Q: The target is a T9SS type A sorting domain-containing protein from Ignavibacteria bacterium, possibly a single domain of it.

Target sequence: MTSGIYSYRLKQIDINGNFQYFNFNNDVSIGIPSKFEVYQNYPNPFNPSTKISFDLPIDGNVNVTVFDLSGKEIVKLINDVKTAGYYTIDFNASNLSSGIYFYRIIAGNFTATKKMTLIK

Starting nanobody, numbered sequentially along the chain: DVQLVESGGGVVQPGGSLRLSCVASGYTSGISYMGWYRQAPGKEREKVAHIFRSGRTEYADSAKGRFTISRDESKNTVYLQMNSLRPEDTAAYYCRAIPSGLHKDYWGQGTLVTVSS

Predicted starting complex, target first:
Amino acid sequence: MTSGIYSYRLKQIDINGNFQYFNFNNDVSIGIPSKFEVYQNYPNPFNPSTKISFDLPIDGNVNVTVFDLSGKEIVKLINDVKTAGYYTIDFNASNLSSGIYFYRIIAGNFTATKKMTLIK
Amino acid sequence: DVQLVESGGGVVQPGGSLRLSCVASGYTSGISYMGWYRQAPGKEREKVAHIFRSGRTEYADSAKGRFTISRDESKNTVYLQMNSLRPEDTAAYYCRAIPSGLHKDYWGQGTLVTVSS
């Protein structure tokens, strides 16, 4: 079993030995995403916390930034190297006013922006 | 776990060169990223150069044209060739690795580079 070694354990165990599968390797992540996808935050509307999820098909720098309606940057949630995989970040907006905000994810040549609504 | 050991630091005059090495050991299969960072006294750690499993490299502006990162797949080793060194390159240099499928990163203990006359 190889590749990505890890690629999986499956249900659980098995193997850490490394579940392999038979055809595959390691305990690693199975199901590295094949496409870049940014999901709508949940809950939405939210108060004051929500989760932002995205699928990253390639390794590289990832930037996740929240903006207000005027386009002003409110916070950078991620600005670092991430490996391919599935991500969920928590966002807490306790210090913000109710309103519409946007989150934008940039990863290499991929970019996407979604709207989220804070209702306190 | 993965262990990273850096070597190759030392004292060098301005304009000189050094080659840093970082050897990864332990459970190293699937490492998808390796990178060099540095931290001068009193400053935050900053990135210098990165290499991904695809072979793609990226450099901080301060390193472009002077430093080259490369990887020897057979030895689980990444190198940083540093040319035209300047006093502001003086720092502890750290290696970072991120294994595929794990959302955990590993750091070495650092190797000191001093550029002075």

A: All structures and outcomes here are computational predictions, and real binding may differ.

Q: What does asparagine in place of the binder's Arg53 do?

A: It is predicted to be harmful. Arg53, in CDR2, has no stable contact with the target, yet the variant cannot be placed with confidence. The contacts do not explain why.

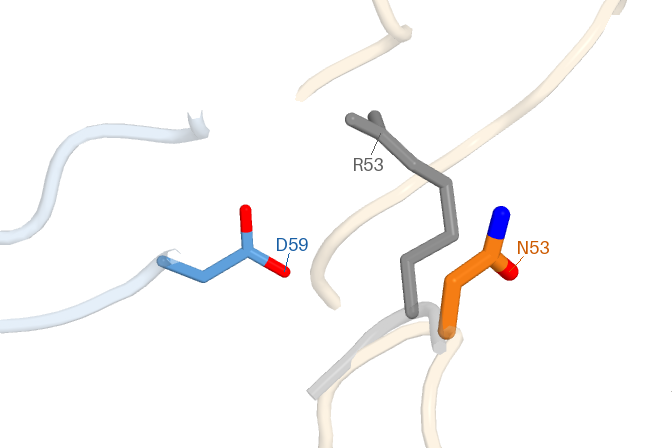
Asparagine in place of Arg53 near target Asp59, with the old side chain gray, the new one orange and target residues blue. Here and below, any dashes link polar atoms that lie close in one sampled model; only those that persist from model to model count as bonds in the text.

Q: What about glycine in place of Ser32, with threonine in place of Ile98?

A: The pair is expected to reduce affinity, and the pose becomes uncertain. Ser32 in CDR1 only grazes target Asp59 and Thr83, while Ile98 in CDR3 rests against target Val81 and Thr83. Smaller, polar threonine may cover that patch poorly, though glycine could also loosen CDR1.

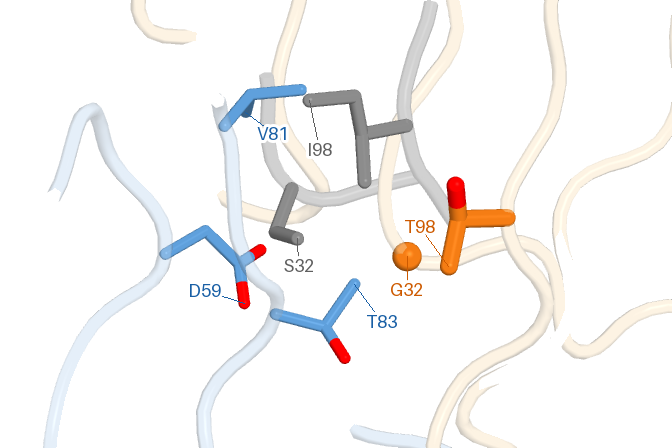
Glycine at 32 and threonine at 98, with target Asp59, Val81 and Thr83.

Q: And leucine in place of Gly30, with arginine in place of Ser100?

A: This variant is predicted to bind more tightly and becomes the parent sequence, the best so far and the basis for further replacements. Neither old residue holds a contact, nor does Leu30, but the long Arg100 side chain reaches target Ile32. The pose shifts, costing binder His103 its hydrogen bond to target Tyr87. The added reach may help, but the replacements cannot be credited separately.

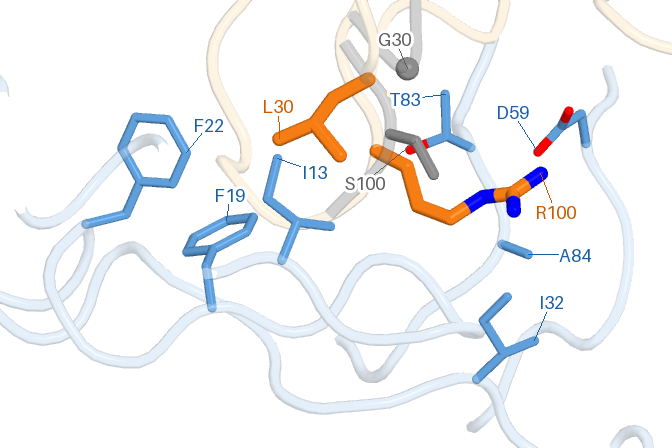
Leucine at 30 and arginine at 100 with target Phe19, Ile32 and Asp59, the old binder laid onto the new pose.

Q: How does methionine in place of Tyr27 fare?

A: It underperforms in silico. Tyr27 in CDR1 merely brushes target Ser7, too little contact to explain why the variant lacks a reliable pose.

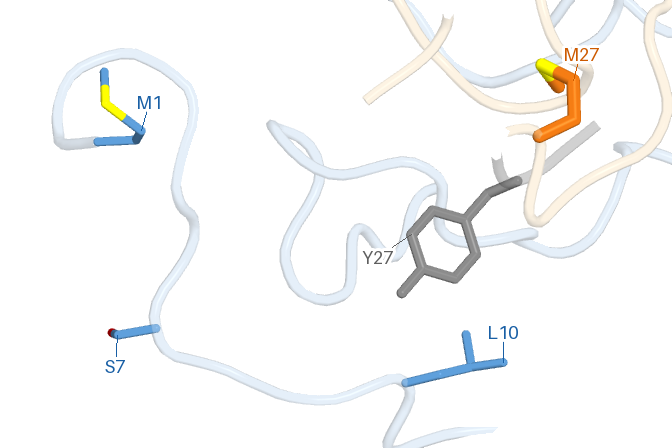
Methionine in place of Tyr27, with target Met1, Ser7 and Leu10.

Q: What follows from glycine in place of Leu30, phenylalanine in place of Tyr33 and alanine in place of Gly101?

A: Together they are predicted to diminish binding, with no dependable pose. In the parent sequence, Leu30 has no lasting contact, Tyr33 lies against target Val81, and the Gly101 backbone hydrogen-bonds to that of target Ser29. Alanine might disturb that backbone geometry, but any of the replacements could be responsible.

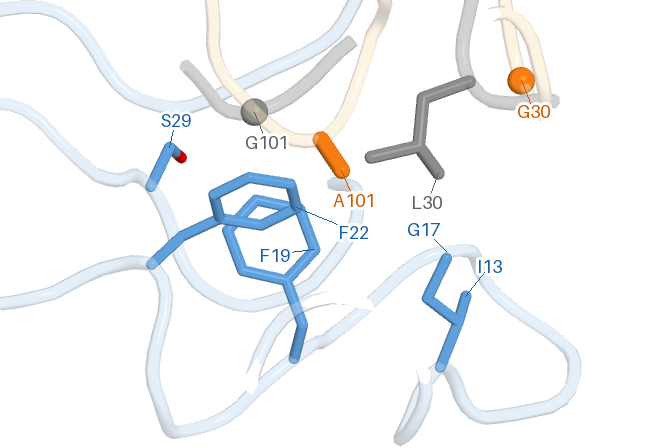
Glycine at 30 and alanine at 101 with target Phe19, Phe22 and Ser29, the variant laid onto the earlier pose.

Q: What about methionine in place of Tyr27, isoleucine in place of Tyr33 and aspartate in place of Lys104?

A: These are expected to enhance affinity, and all enter the parent sequence. Met27 and Asp104 make no stable contact. Where Tyr33 meets target Val81, Ile33 also reaches target Asp59 and Thr83.

In the shifted pose, binder Ser32 hydrogen-bonds to target Asp59 and binder His50 meets target Val81. Binder Ile98 leaves Val81, and binder His103 loses target Tyr86 and Tyr87. Compact isoleucine may let the surfaces sit closer, though its effect is not isolated.

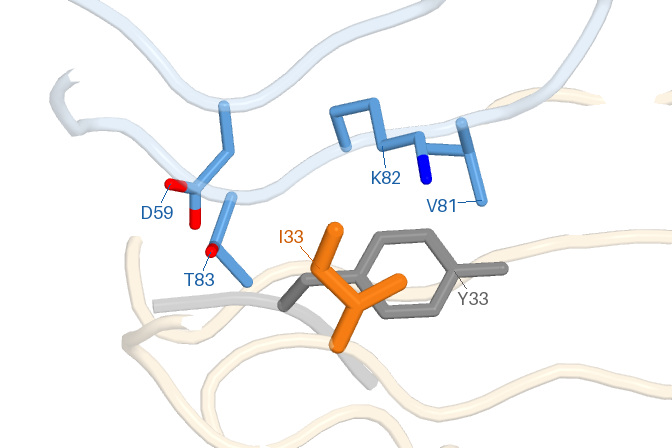
Isoleucine in place of Tyr33, with target Asp59, Val81 and Thr83.

Q: Next, phenylalanine in place of Glu58, proline in place of Arg96 and tyrosine in place of Arg100?

A: The variant is predicted to bind much more weakly, and its placement is uncertain. Binder Glu58 normally hydrogen-bonds to target Asn61, and Arg96 forms a salt bridge with target Asp80. Arg100 pairs with target Asp59, lies against target Ile32 and hydrogen-bonds to the backbone of target Ala84. Uncharged replacements cannot keep the salt bridges, and proline may also distort the base of CDR3.

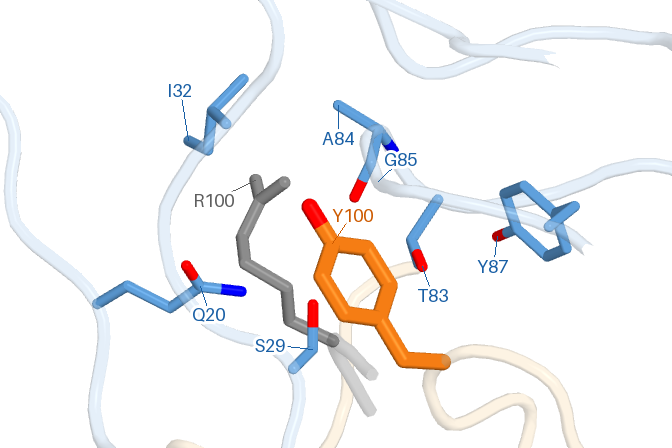
Tyrosine in place of Arg100 with target Ile32, Thr83 and Ala84, the variant laid onto the earlier pose.

Q: What does leucine in place of Ile98 do?

A: It is predicted to be helpful and joins the parent sequence. The pose adjusts, and the side chain moves from target Thr83 to target Val81. Leucine is the same size as isoleucine but branches farther from the backbone, which may suit the hydrophobic valine better.

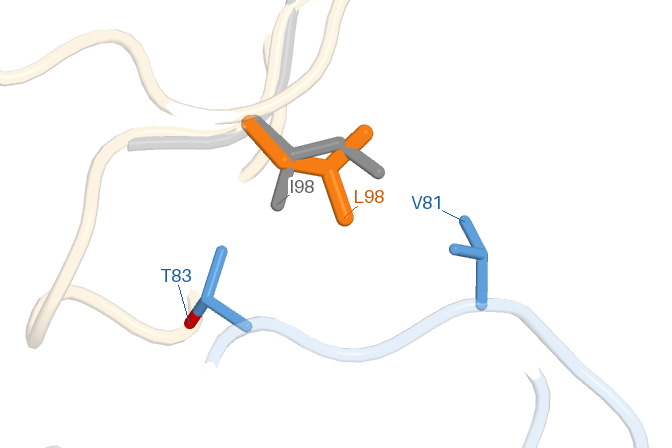
Leucine in place of Ile98 with target Val81 and Thr83, the old binder laid onto the new pose.

Q: And histidine in place of Phe52, with glutamate in place of Leu102?

A: This pair underperforms badly in silico, yielding no trustworthy pose. Phe52 in CDR2 covers target Asp59 and Val81, while Leu102 in CDR3 has no stable contact. A more polar ring may suit the valine less well, although the new negative charge could also matter.

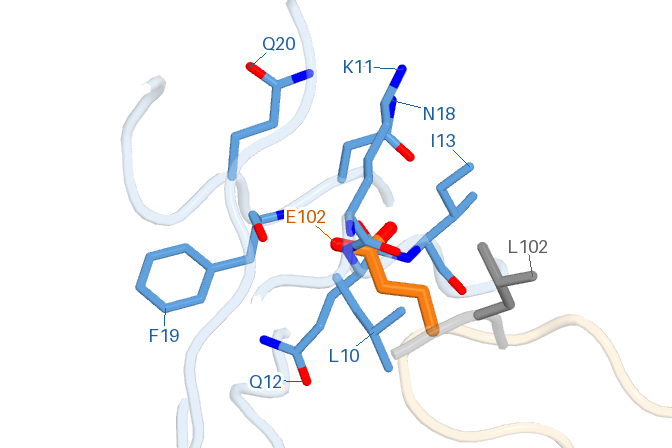
Glutamate in place of Leu102 with target Gln12, Asn18 and Gln20, the variant laid onto the earlier pose.

Q: How about threonine in place of Arg56, isoleucine in place of Leu98 and proline in place of Gly101?

A: They are expected to reduce affinity sharply. In CDR2, the shorter Thr56 loses the hydrogen bond from Arg56 to the backbone of target Asp59. Ile98 still meets target Val81 in a shifted pose. Pro101 presses against target Thr83, Gly85 and Tyr87, where glycine only skims target Thr83 and Ala84. The extra contact evidently does not offset the costs, perhaps the lost bond or a stiffer loop.

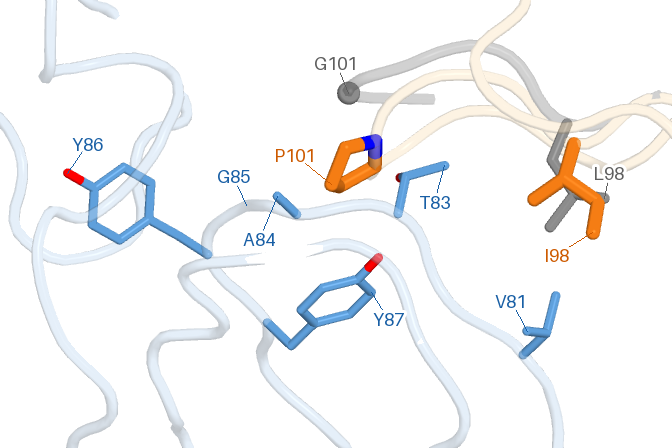
Isoleucine at 98 and proline at 101 with target Val81, Thr83 and Tyr87, the old binder laid onto the new pose.

Q: What happens with aspartate in place of Ser32?

A: It is predicted to diminish binding. Ser32 hydrogen-bonds to target Asp59, whereas Asp32 touches and hydrogen-bonds to target Thr83 in a different pose. Repulsion between the aspartates plausibly drives the rearrangement.

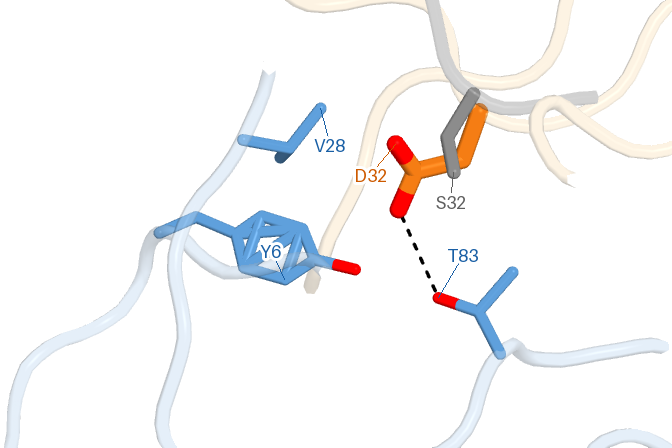
Aspartate in place of Ser32 with target Tyr6, Val28 and Thr83, the old binder laid onto the new pose.

Q: And leucine in place of Arg100, with valine in place of Asp104?

A: Weaker binding is predicted. The pose shifts, but Leu100 keeps arginine's contact with target Ile32, and position 104 stays unengaged. Hydrophobic contact at 100 may not be enough, though the valine could share the blame.

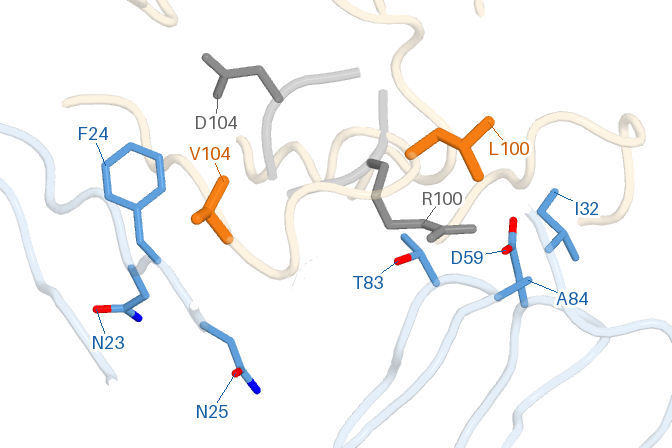
Leucine at 100 and valine at 104, with target Ile32, Asp59 and Thr83.

Q: What about alanine in place of Arg100?

A: This is predicted to be harmful. The pose moves, and alanine gives up target Ile32 for a glancing touch on target Thr83. Arginine's length, and perhaps its charge, appears to matter here.

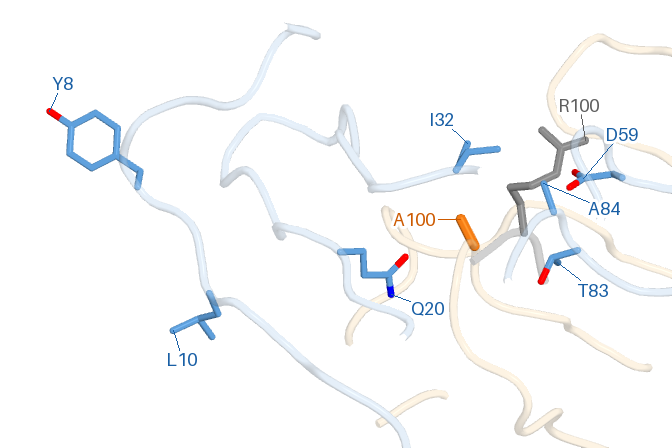
Alanine in place of Arg100, with target Ile32, Asp59 and Thr83.

Q: How does phenylalanine in place of Leu98 fare?

A: A large drop in affinity is expected. Leucine fits against target Val81, but with phenylalanine no reliable pose emerges. The rigid ring is probably too bulky.

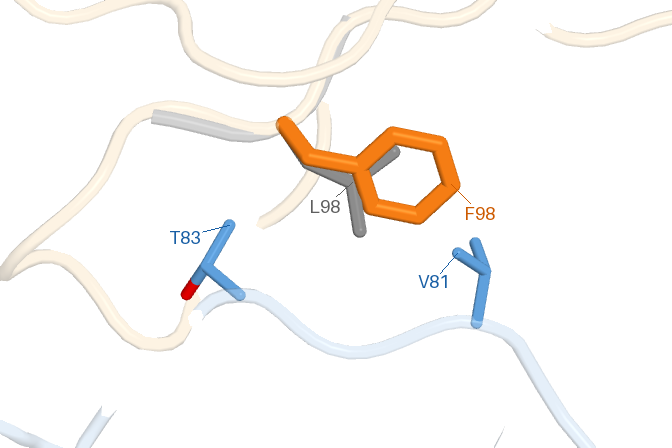
Phenylalanine in place of Leu98 with target Val81 and Thr83, the variant laid onto the earlier pose.

Q: And asparagine in place of Gly101?

A: It is predicted to be harmless but no improvement, so the parent sequence keeps glycine. Despite a shift in pose, asparagine only brushes target Thr83, much as glycine brushes target Thr83 and Ala84.

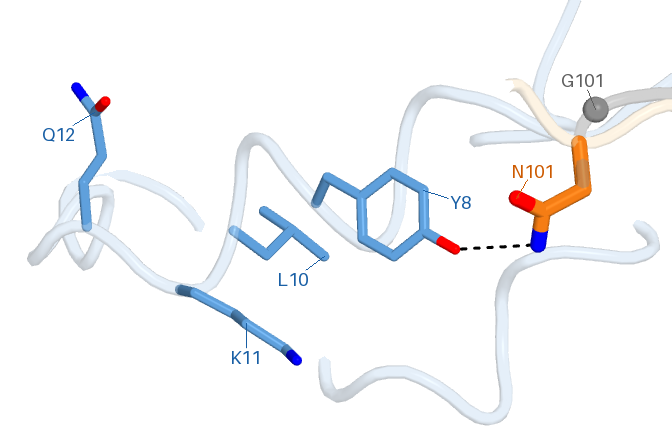
Asparagine in place of Gly101, with target Tyr8, Leu10 and Gln12.

Q: What does glycine in place of Leu98 do?

A: It is predicted to be very harmful, leaving the pose unresolved. Glycine has no side chain to cover target Val81 and may make CDR3 floppier. Taken with phenylalanine, this suggests a narrow size preference.

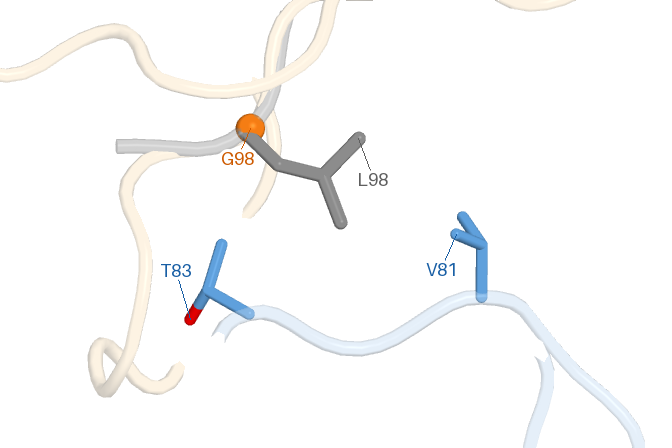
Glycine in place of Leu98 with target Val81 and Thr83, the variant laid onto the earlier pose.

Q: What about isoleucine in place of Leu30, glycine in place of Ser32 and glycine in place of Phe52?

A: The variant is predicted to bind far more weakly and has no convincing pose. In the parent sequence, Leu30 contacts target Tyr8, Ser32 hydrogen-bonds to target Asp59, and Phe52 covers target Asp59 and Val81. The glycines remove both hydroxyl and ring, a likely but unproven cause.

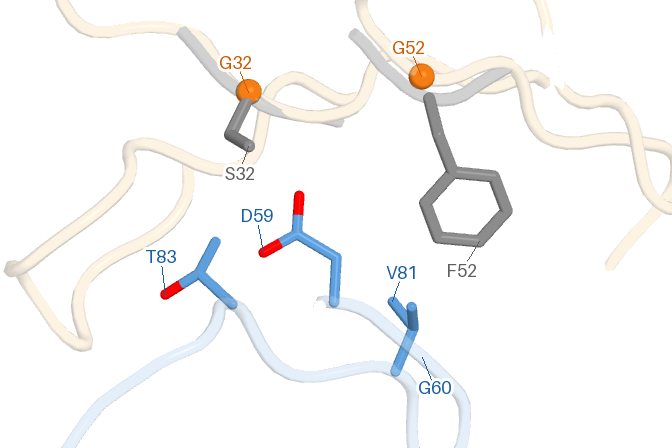
Glycines at 32 and 52 with target Asp59, Gly60 and Val81, the variant laid onto the earlier pose.

Q: And arginine in place of Phe52, with methionine in place of Asp104?

A: The combination strongly underperforms in silico, with an uncertain pose. Asp104 has no steady partner, while Phe52 lies on target Asp59 and Val81. Arginine could in principle pair with the aspartate, but may be a poor substitute for a flat hydrophobic ring.

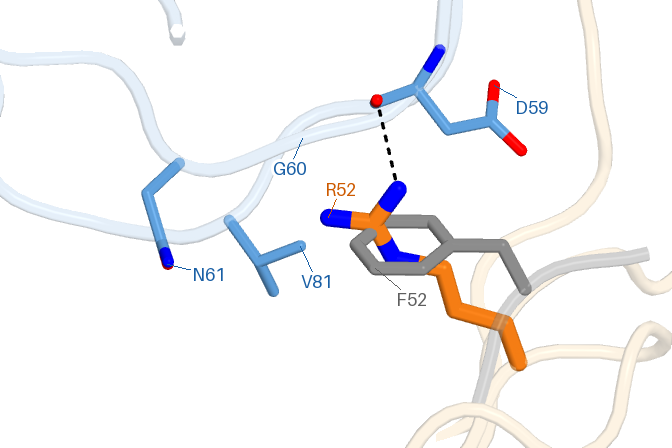
Arginine in place of Phe52, with target Asp59, Asn61 and Val81.

Q: What does alanine in place of Pro99 do?

A: It is predicted to boost binding and is carried forward. Both residues only graze target Thr83, but as the pose shifts, binder Leu30 gains target Val28 and Ile30, and binder Arg100 also reaches target Ile30. Removing proline's backbone constraint may let CDR3 and its neighbors settle better.

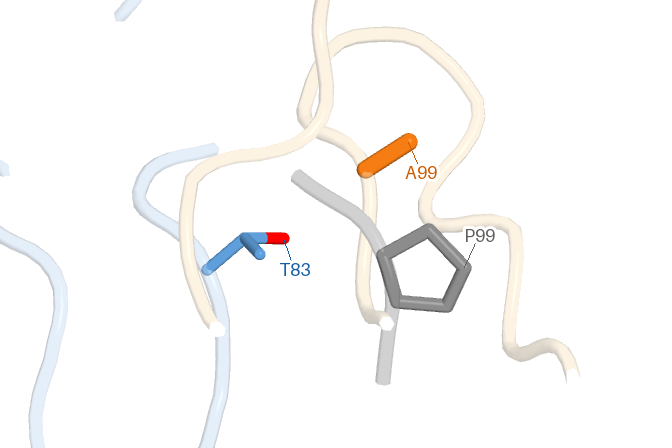
Alanine in place of Pro99, with target Thr83.

Q: Which design is best overall?

A: The one with Met27, Leu30, Ile33, Leu98, Ala99, Arg100 and Asp104. It is predicted to bind much more tightly than the start, with a confidently modelled interface.

Its sequence: DVQLVESGGGVVQPGGSLRLSCVASGMTSLISIMGWYRQAPGKEREKVAHIFRSGRTEYADSAKGRFTISRDESKNTVYLQMNSLRPEDTAAYYCRALARGLHDDYWGQGTLVTVSS

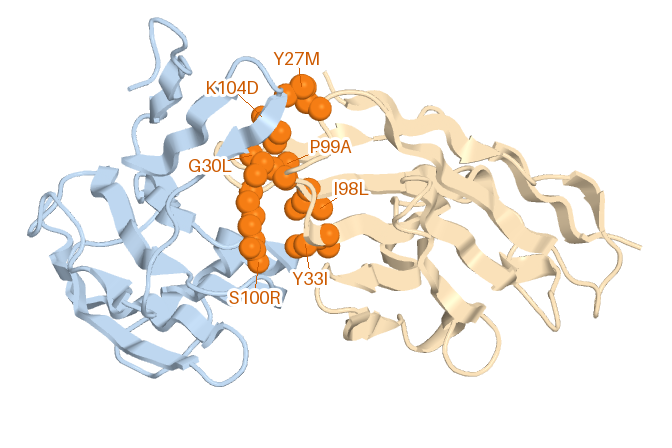
The whole final complex, target pale blue and binder pale orange, with side chains that differ from the start as orange spheres.

Q: What does this target want from a binder?

A: The predictions favor hydrophobic cover around target Val81, supplied by binder Ile33, His50, Phe52 and Leu98. Position 98 prefers leucine to isoleucine, phenylalanine or glycine. Every variant replacing Phe52 fares much worse, though each carries other replacements too.

Around that patch, they favor polar partners. Target Asp59 takes a hydrogen bond from binder Ser32, a backbone hydrogen bond from Arg56 and a salt bridge from Arg100. Binder Glu58 bonds to target Asn61, and binder Arg96 pairs with target Asp80.

Farther out, binder Met27 rests on target Phe22, Leu30 on target Gln20, Val28 and Ile30, and Leu102 on target Gln12, Asp14 and Gln20. Binder His103 hydrogen-bonds to target Asn18, Thr83 and Tyr87. These contacts depend on the pose, which alanine at 99 appears to assist.

The predictions disfavor aspartate at 32, a short side chain at 100, asparagine at 53, and combinations that strip away the charged contacts or the ring at 52.